# Reshaping a minibinder for a Bacillales enzyme

The starting design is a 68-residue minibinder against a pyridoxal phosphate-dependent enzyme from Bacillales. Its opening strand pairs with a target strand, while its first helix lies across the neighboring surface.

Target sequence: MERYITRGIANYLPAMLQQQLWKLVAQRENEQFKELEEIDYFHIFQFNMHNSQLYIKHKQERPEYVKIHKANYSKAININKVYIIREDDVDLSYYVMLLPEEY

Starting binder: QTITVDSLEMARSAQRALRIVRQARRNGASPAEIRRLKRLLVRRMMRRFGPRGAVLQTLLDADDAAAQ

Predicted complex (target, then binder):
């Protein structure tokens, strides 16, 4: 199963955060599979700094899902939102991590 | 394996090319035919997306290994 990142992600999102986002997607999709939920393949990640701690809000809209995580990264970043989209093509599923302006 | 692309459309195009090669393989295309098809698809990707379209070759090579 192929994972793509855009140039914007490669240039501006630290690798540790990229790895964390991939893990959060995998964890969420595993939960959805185990619970036989309708699967929304569009993942929204919002980054917020609060008291020098970076937080990640992981959202899906259908069904509605929100979960907040402490980021595995301690420095300021210039990105406030990232998308991960899973697309199913005939025999294939693949993922694209991208910035909203690259959508 | 993580592949860097310039856009969502580039990712979609790479996946369409991968599907074309996989379909040809399922339809019994010879190794020579598959090699020719891959060259055409990589050249098309590079024409459309520039030199970075060559990342399709990396994707196709990884797919060959997984198919075995």
């Amino acid at each position: 199963m192929e994972r793509y990142i855009t140039r914007g992600i490669a240039n501006y999102l630290p690798a540790m955060l990229q790895q964390q986002l991939w893990k959060l997607v995998a964890q969420r999709e595993n939960e959805q599979f185990k619970e036989l939920e309708e699967i929304d393949y569009f993942h929204i990640f919002q980054f917020n700094m609060h008291n020098s701690q970076l937080y990640i809000k992981h959202k899906q809209e259908r069904p509605e899902y929100v979960k907040i995580h402490k980021a595995n990264y301690s420095k300021a970043i210039n990105i406030n939102k990232v998308y991960i989209i899973r697309e199913d093509d005939v025999d294939l599923s693949y993922y694209v991590m991208l910035l909203p302006e690259e959508y | 394996q993580t592949i860097t692309v310039d856009s969502l459309e580039m990712a979609r195009s790479a996946q369409r090319a991968l599907r074309i090669v996989r379909q040809a393989r399922r339809n019994g295309a010879s190794p020579a035919e598959i090699r020719r098809l891959k060259r055409l698809l990589v050249r098309r990707m590079m024409r459309r997306f520039g030199p970075r379209g060559a990342v399709l070759q990396t994707l196709l090579d990884a797919d060959d290994a997984a198919a075995q």

Nothing here has been assayed: all structures and effects on binding are a model's predictions. Each variant is built from and compared with the baseline, the best design so far.

## V5N, R19M, R22L and R52D

Q: Binder Val5 rests on target Tyr4. Binder Arg19 and Arg22 form salt bridges with target Asp89 and Glu2, and binder Arg52 meets target Arg7. Is replacing all four a predicted upgrade for binding?

A: No, it's a large predicted downgrade, with no reliable bound structure. Losing two salt bridges while making a hydrophobic strand position polar may be too costly.

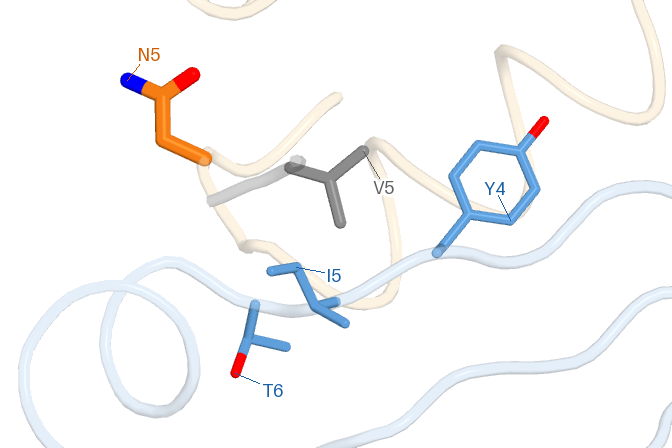
V5N overlaid on the baseline pose, with the old side chain gray, the new one orange, and target Tyr4, Ile5 and Thr6 blue. Dashes in these pictures mark polar contacts in a single prediction; the text counts only contacts that most of the models share.

## I3D and Q15F

Q: Binder Ile3 pairs with the target strand and touches its Tyr4. Binder Gln15 hydrogen-bonds to target Glu2 and Tyr4. True or false: I3D with Q15F changes predicted binding very little.

A: False; predicted binding deteriorates sharply, and the binder's placement becomes uncertain. Aspartate generally suits strands poorly, and phenylalanine cannot make glutamine's hydrogen bonds, so either could contribute.

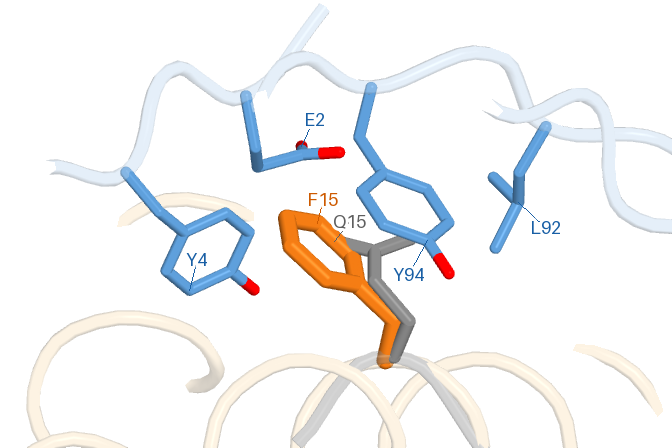
Q15F overlaid on the baseline pose, near target Glu2, Tyr4 and Tyr94.

## V5M and L8R

Q: Binder Val5 touches target Tyr4, and binder Leu8 nestles against target Val96 and Tyr103. Do V5M and L8R improve predicted binding?

A: No, they make it much worse in the model, which cannot place the binder confidently. A charge on a hydrophobic patch and a longer strand side chain are both plausible problems.

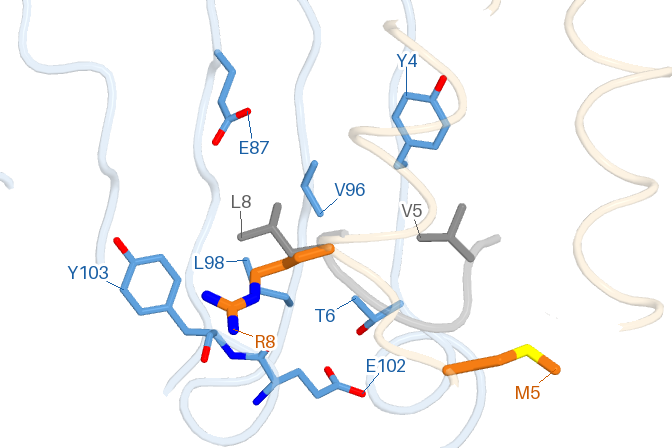
V5M and L8R overlaid on the baseline pose, near target Tyr4, Val96 and Tyr103.

## R12S and R22P

Q: Binder Arg12 and Arg22 pair with target Glu87 and Glu2. Is the R12S, R22P variant expected to keep, gain or lose binding?

A: It is expected to lose binding. Binder Ser12 only grazes target Tyr94 and binder Pro22 makes no lasting contact, though binder Leu59 now reaches target Tyr4. The lost salt bridges probably matter, and proline may distort the helix.

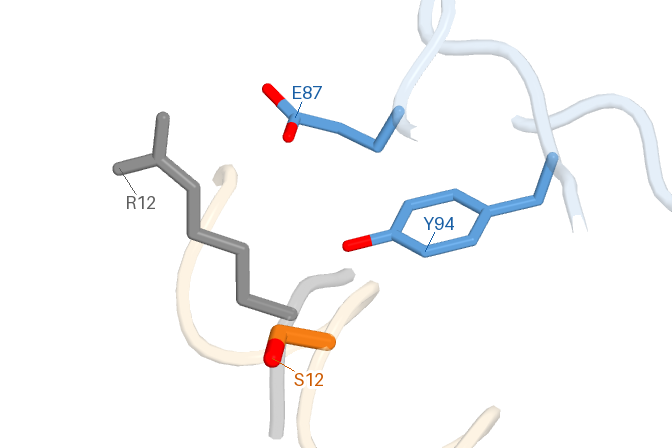
R12S beside target Glu87 and Tyr94.

## T4V and Q15M

Q: Binder Thr4 lies against target Ile5 and Arg7, while binder Gln15 hydrogen-bonds to target Glu2 and Tyr4. Is T4V with Q15M a predicted upgrade?

A: No, it's a steep predicted downgrade. Binder Val4 adds a contact with target Ala10, and binder Met15 sits among target Glu2, Tyr4, Leu92 and Tyr94. That packing apparently cannot repay the loss of the glutamine's hydrogen bonds and binder Arg22's salt bridge.

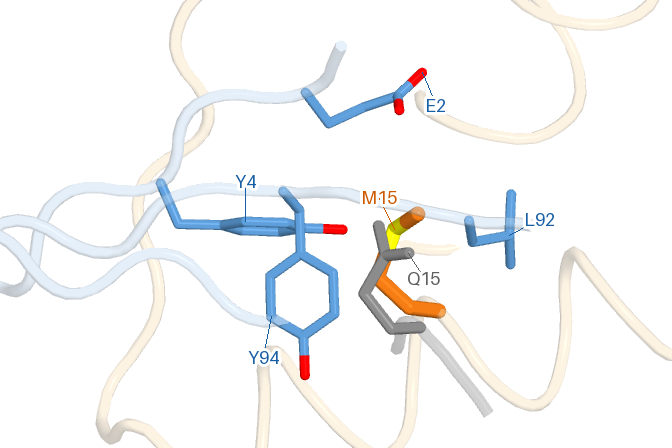
Q15M among target Glu2, Tyr4, Leu92 and Tyr94.

## R12W and Q15D

Q: Binder Arg12 pairs with target Glu87, and binder Gln15 bonds to target Glu2 and Tyr4. True or false: R12W with Q15D hardly alters predicted binding.

A: False; predicted binding deteriorates. Binder Trp12 leans on target Tyr94, giving up the salt bridge. Binder Asp15 still bonds to target Tyr4 but brings a negative charge near target Glu2, which likely repels it.

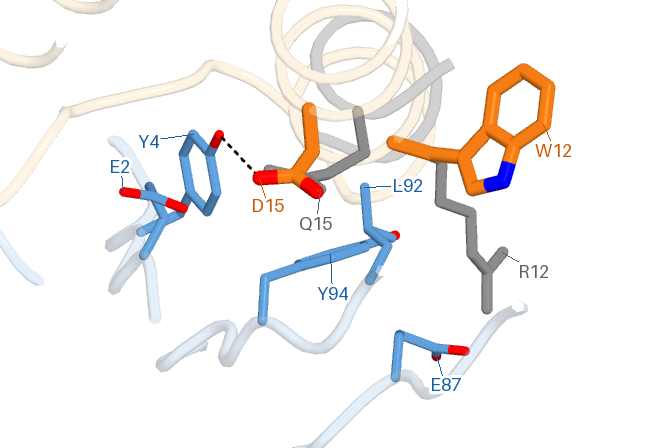
Q15D and R12W with target Glu2, Tyr4, Glu87 and Tyr94.

## V5L and R52M

Q: Binder Val5 touches target Tyr4, and binder Arg52 sits against the equally positive target Arg7. Do V5L and R52M improve predicted binding?

A: No, predicted binding is far worse. Binder Leu5 keeps the packing and backbone hydrogen bonds, and binder Met52 touches target Arg7 without the competing charge. The contacts don't explain this loss.

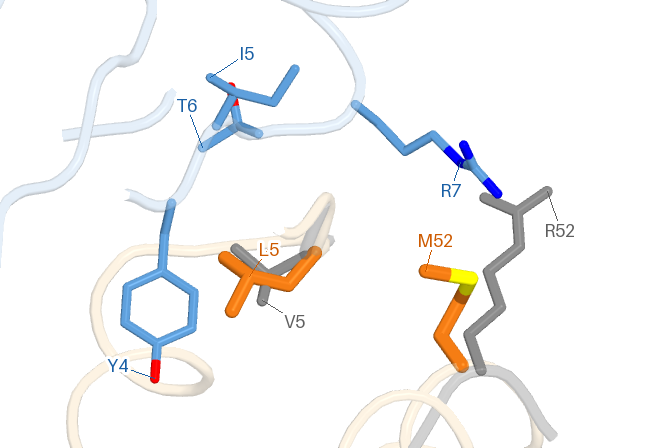
V5L and R52M with target Tyr4, Ile5 and Arg7.

## L8F, A11V, R22A and R26F

Q: Binder Leu8 touches target Val96 and Tyr103, binder Ala11 touches target Tyr4, and the two arginines pair with target Glu2 and Asp91. Should we expect this variant to keep, gain or lose binding?

A: Expect a large loss. No dependable pose emerges, perhaps because bulkier side chains crowd the interface just as two salt bridges disappear.

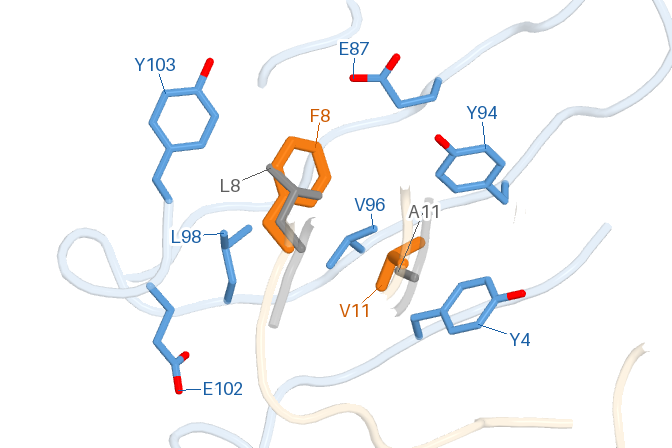
L8F and A11V with target Tyr4, Val96 and Tyr103.

## Q1N and I3F

Q: Binder Gln1 brushes target Arg3. Binder Ile3 touches target Tyr4 and makes backbone hydrogen bonds to target Arg3 and Ile5. Is Q1N with I3F a predicted upgrade?

A: Yes, it's a predicted upgrade, and both changes join the baseline. Binder Asn1 remains peripheral, while binder Phe3 keeps the old contacts and also reaches target Glu2. The broader ring may cover the strand better, though the two changes aren't tested separately.

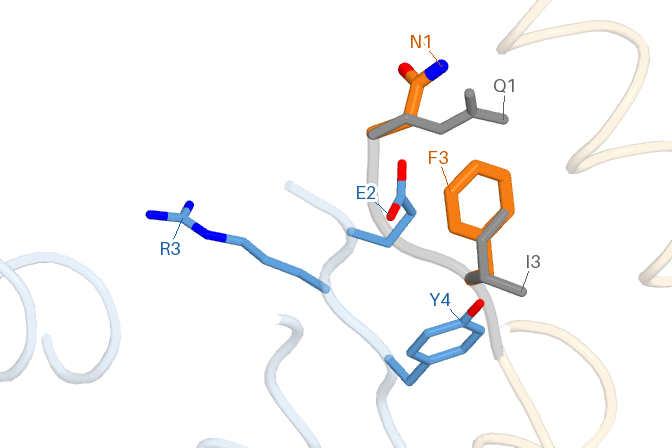
I3F and Q1N with target Glu2, Arg3 and Tyr4.

## A11M and R12F

Q: Binder Ala11 sits on target Tyr4, and binder Arg12 pairs with target Glu87. True or false: A11M with R12F leaves predicted binding much the same.

A: False; predicted binding drops heavily, leaving no trustworthy pose. Methionine may be too large for alanine's spot, and phenylalanine cannot form the salt bridge.

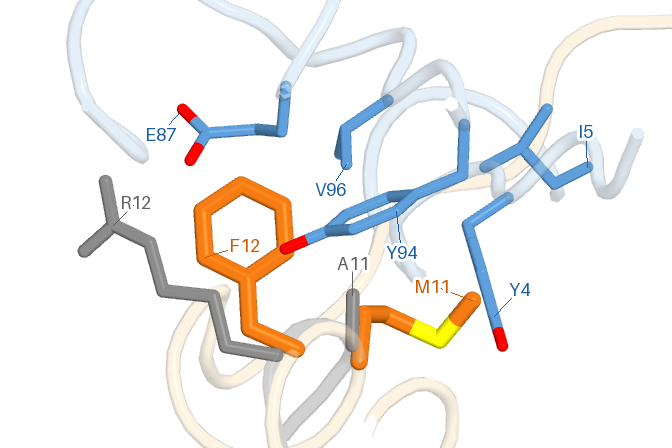
R12F and A11M overlaid on the baseline pose, near target Tyr4, Glu87 and Tyr94.

## A11Y and Q15N

Q: Binder Ala11 and Gln15 both meet target Tyr4, and the glutamine also bonds to target Glu2. Do A11Y and Q15N improve predicted binding?

A: No, modelled binding is much worse. Binder Tyr11 packs widely and hydrogen-bonds to target Glu87, but binder Arg12 and Arg22 lose their salt bridges. The shorter binder Asn15 bonds to target Tyr4 but misses Glu2. The added packing seems to be worth less than those polar links.

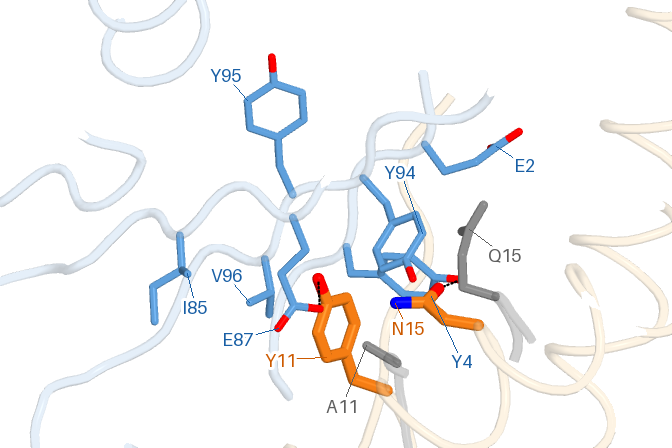
Q15N and A11Y with target Glu2, Tyr4, Glu87 and Tyr94.

## N1Q and A65D

Q: Binder Asn1 skims target Arg3, and binder Ala65 has no regular target partner. Is the N1Q, A65D variant expected to keep, gain or lose binding?

A: It is expected to keep it, and the baseline stays put. Neither replacement engages the target any further. Restoring binder Gln1 at little apparent cost hints that I3F drives the earlier gain.

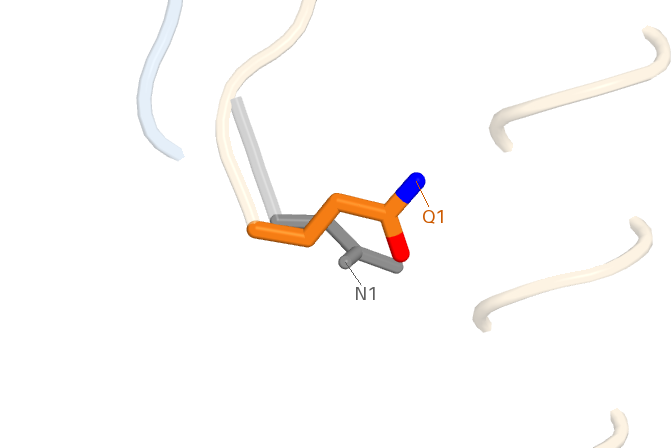
N1Q, with no target residue close enough to draw.

## A14S and Q15D

Q: Binder Ala14 rests on target Tyr4, beside binder Gln15's bonds to target Glu2 and Tyr4. Is A14S with Q15D a predicted upgrade?

A: No, it's a major predicted downgrade. Binder Ser14 scarcely reaches target Tyr4, and binder Asp15 again faces the negative target Glu2. Looser packing and repulsion probably combine.

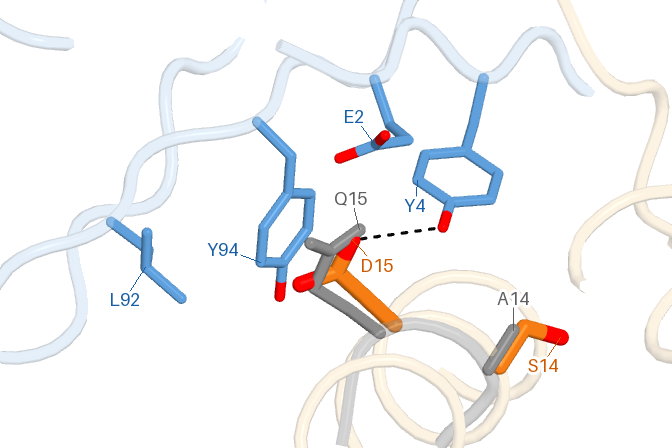
Q15D and A14S with target Glu2, Tyr4 and Tyr94.

## F3M, V5I, R22N and R52A

Q: Binder Phe3 and Val5 pair with the target strand, binder Arg22 bridges to target Glu2, and binder Arg52 touches target Arg7. True or false: these four changes barely affect predicted binding.

A: False; predicted binding deteriorates greatly, and the pose is unresolved. Altered strand packing or the missing salt bridge could be responsible.

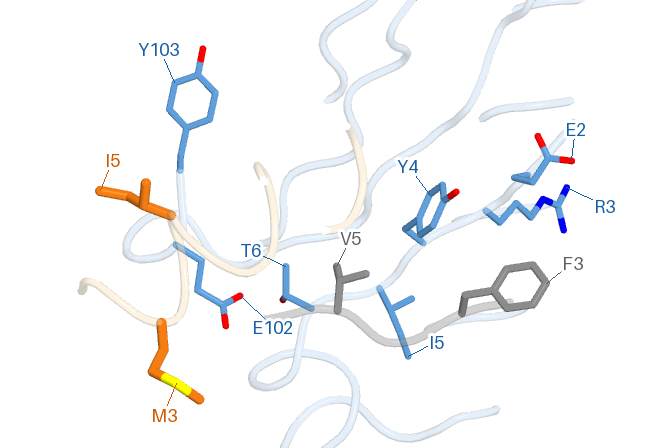
F3M and V5I overlaid on the baseline pose, near target Glu2, Tyr4 and Ile5.

## M45F and L59V

Q: Binder Met45, in the second helix, has no consistent target contact. Binder Leu59, in the third, touches target Glu2. Do M45F and L59V improve predicted binding?

A: Yes, predicted binding improves, and both are carried forward. Binder Val59 now meets target Tyr4, arguably a better partner for a hydrophobic group, and binder Arg12 adds packing against target Glu87. Binder Phe45 stays off the interface but might help internally.

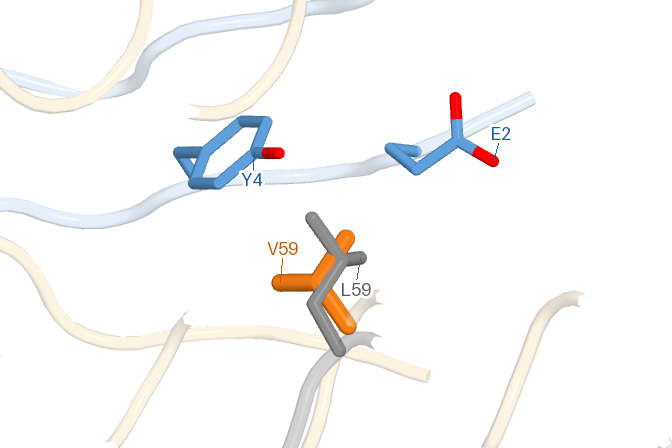
L59V beside target Glu2 and Tyr4.

## A14R and Q15S

Q: Binder Ala14 and Gln15 lie against target Tyr4, with the glutamine also reaching target Glu2 and Tyr94. Is the A14R, Q15S variant expected to keep, gain or lose binding?

A: A severe loss is expected, with no convincing bound arrangement. Arginine may crowd the tyrosine, while serine is probably too short to reproduce glutamine's hydrogen bonds.

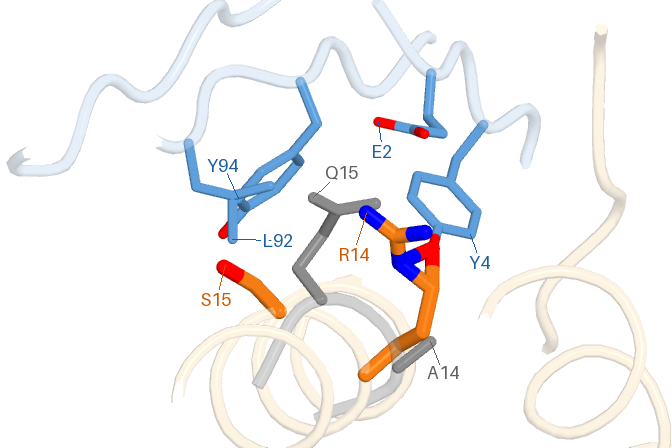
Q15S and A14R overlaid on the baseline pose, near target Glu2, Tyr4 and Tyr94.

## T2F and L18Y

Q: Binder Thr2 touches target Ile5, and binder Leu18 touches target Glu2. Is T2F with L18Y a predicted upgrade?

A: No, it's a large predicted downgrade. Binder Phe2 shifts to target Arg3 and Trp22. Binder Tyr18 hydrogen-bonds to target Glu2, which loses its bonds to binder Gln15 and Arg22. The new bond may be displacing more valuable ones.

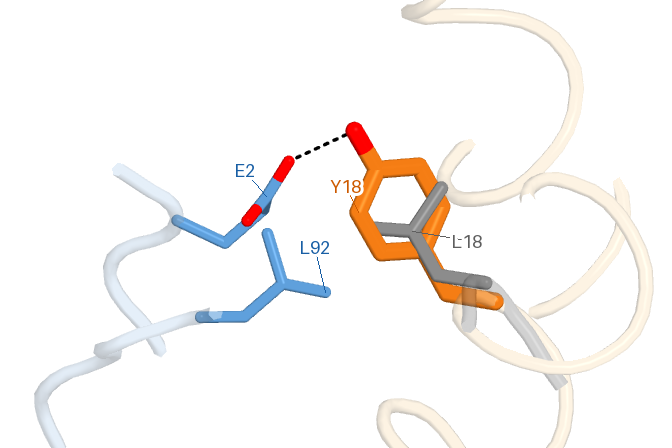
L18Y beside target Glu2 and Leu92.

## T2V, T4V, K38S and R52E

Q: Both binder threonines touch target Ile5, and binder Thr4 and Arg52 lie near target Arg7. Binder Lys38 is off the interface. True or false: T2V, T4V, K38S and R52E change predicted binding very little.

A: False; predicted binding improves, and all four enter the baseline. Binder Glu52 forms a salt bridge with target Arg7, binder Val2 and Val4 add contacts with target Arg3 and Ala10 respectively, and binder Ser38 remains unengaged. Turning repulsion into attraction plausibly helps, as may the added packing, but no change is isolated.

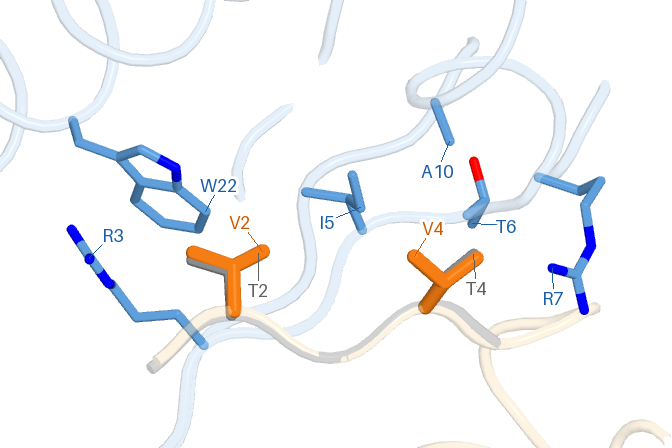
T4V and T2V with target Arg3, Ile5, Arg7 and Ala10.

## What this target wants

That last variant is the best overall, predicted to bind far better than the start. It carries Q1N, T2V, I3F, T4V, K38S, M45F, R52E and L59V.

Final binder: NVFVVDSLEMARSAQRALRIVRQARRNGASPAEIRRLSRLLVRRFMRRFGPEGAVLQTVLDADDAAAQ

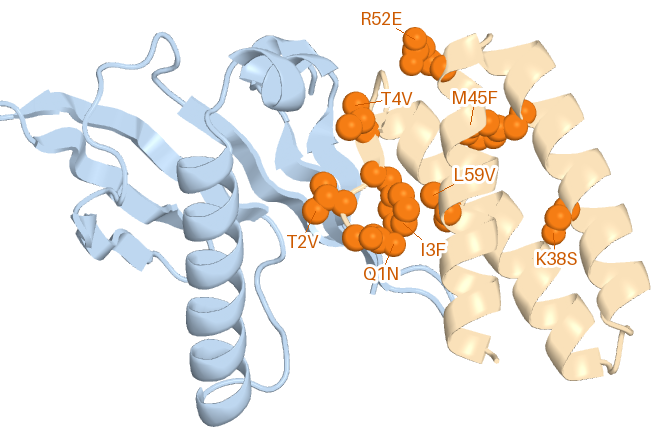
The final complex, with the target pale blue, the binder pale orange and side chains that differ from the start as orange spheres.

The predictions favor a hydrophobic binder strand whose backbone pairs with target Arg3, Ile5 and Arg7. The best binder has phenylalanine at position 3 and valines at 2, 4 and 5. Every variant replacing its Val5 fares much worse, though always alongside other changes.

Along the binder's first helix, they favor Leu8 on the hydrophobic patch, small alanines at 11 and 14 over target Tyr4, and binder Leu18 beside target Glu2. Binder Gln15 appears to have the right length and polarity to bond to both target Glu2 and Tyr4. Binder arginines 12, 19, 22 and 26 match target Glu87, Asp89, Glu2 and Asp91. From the third helix, the favored design offers Glu52 to target Arg7 and Val59 to target Tyr4.

Because changes come in groups, individual lessons remain inferences. Still, the predictions argue against putting charge on the hydrophobic contacts, enlarging the two alanines, or trading hydrogen bonds and salt bridges for extra packing.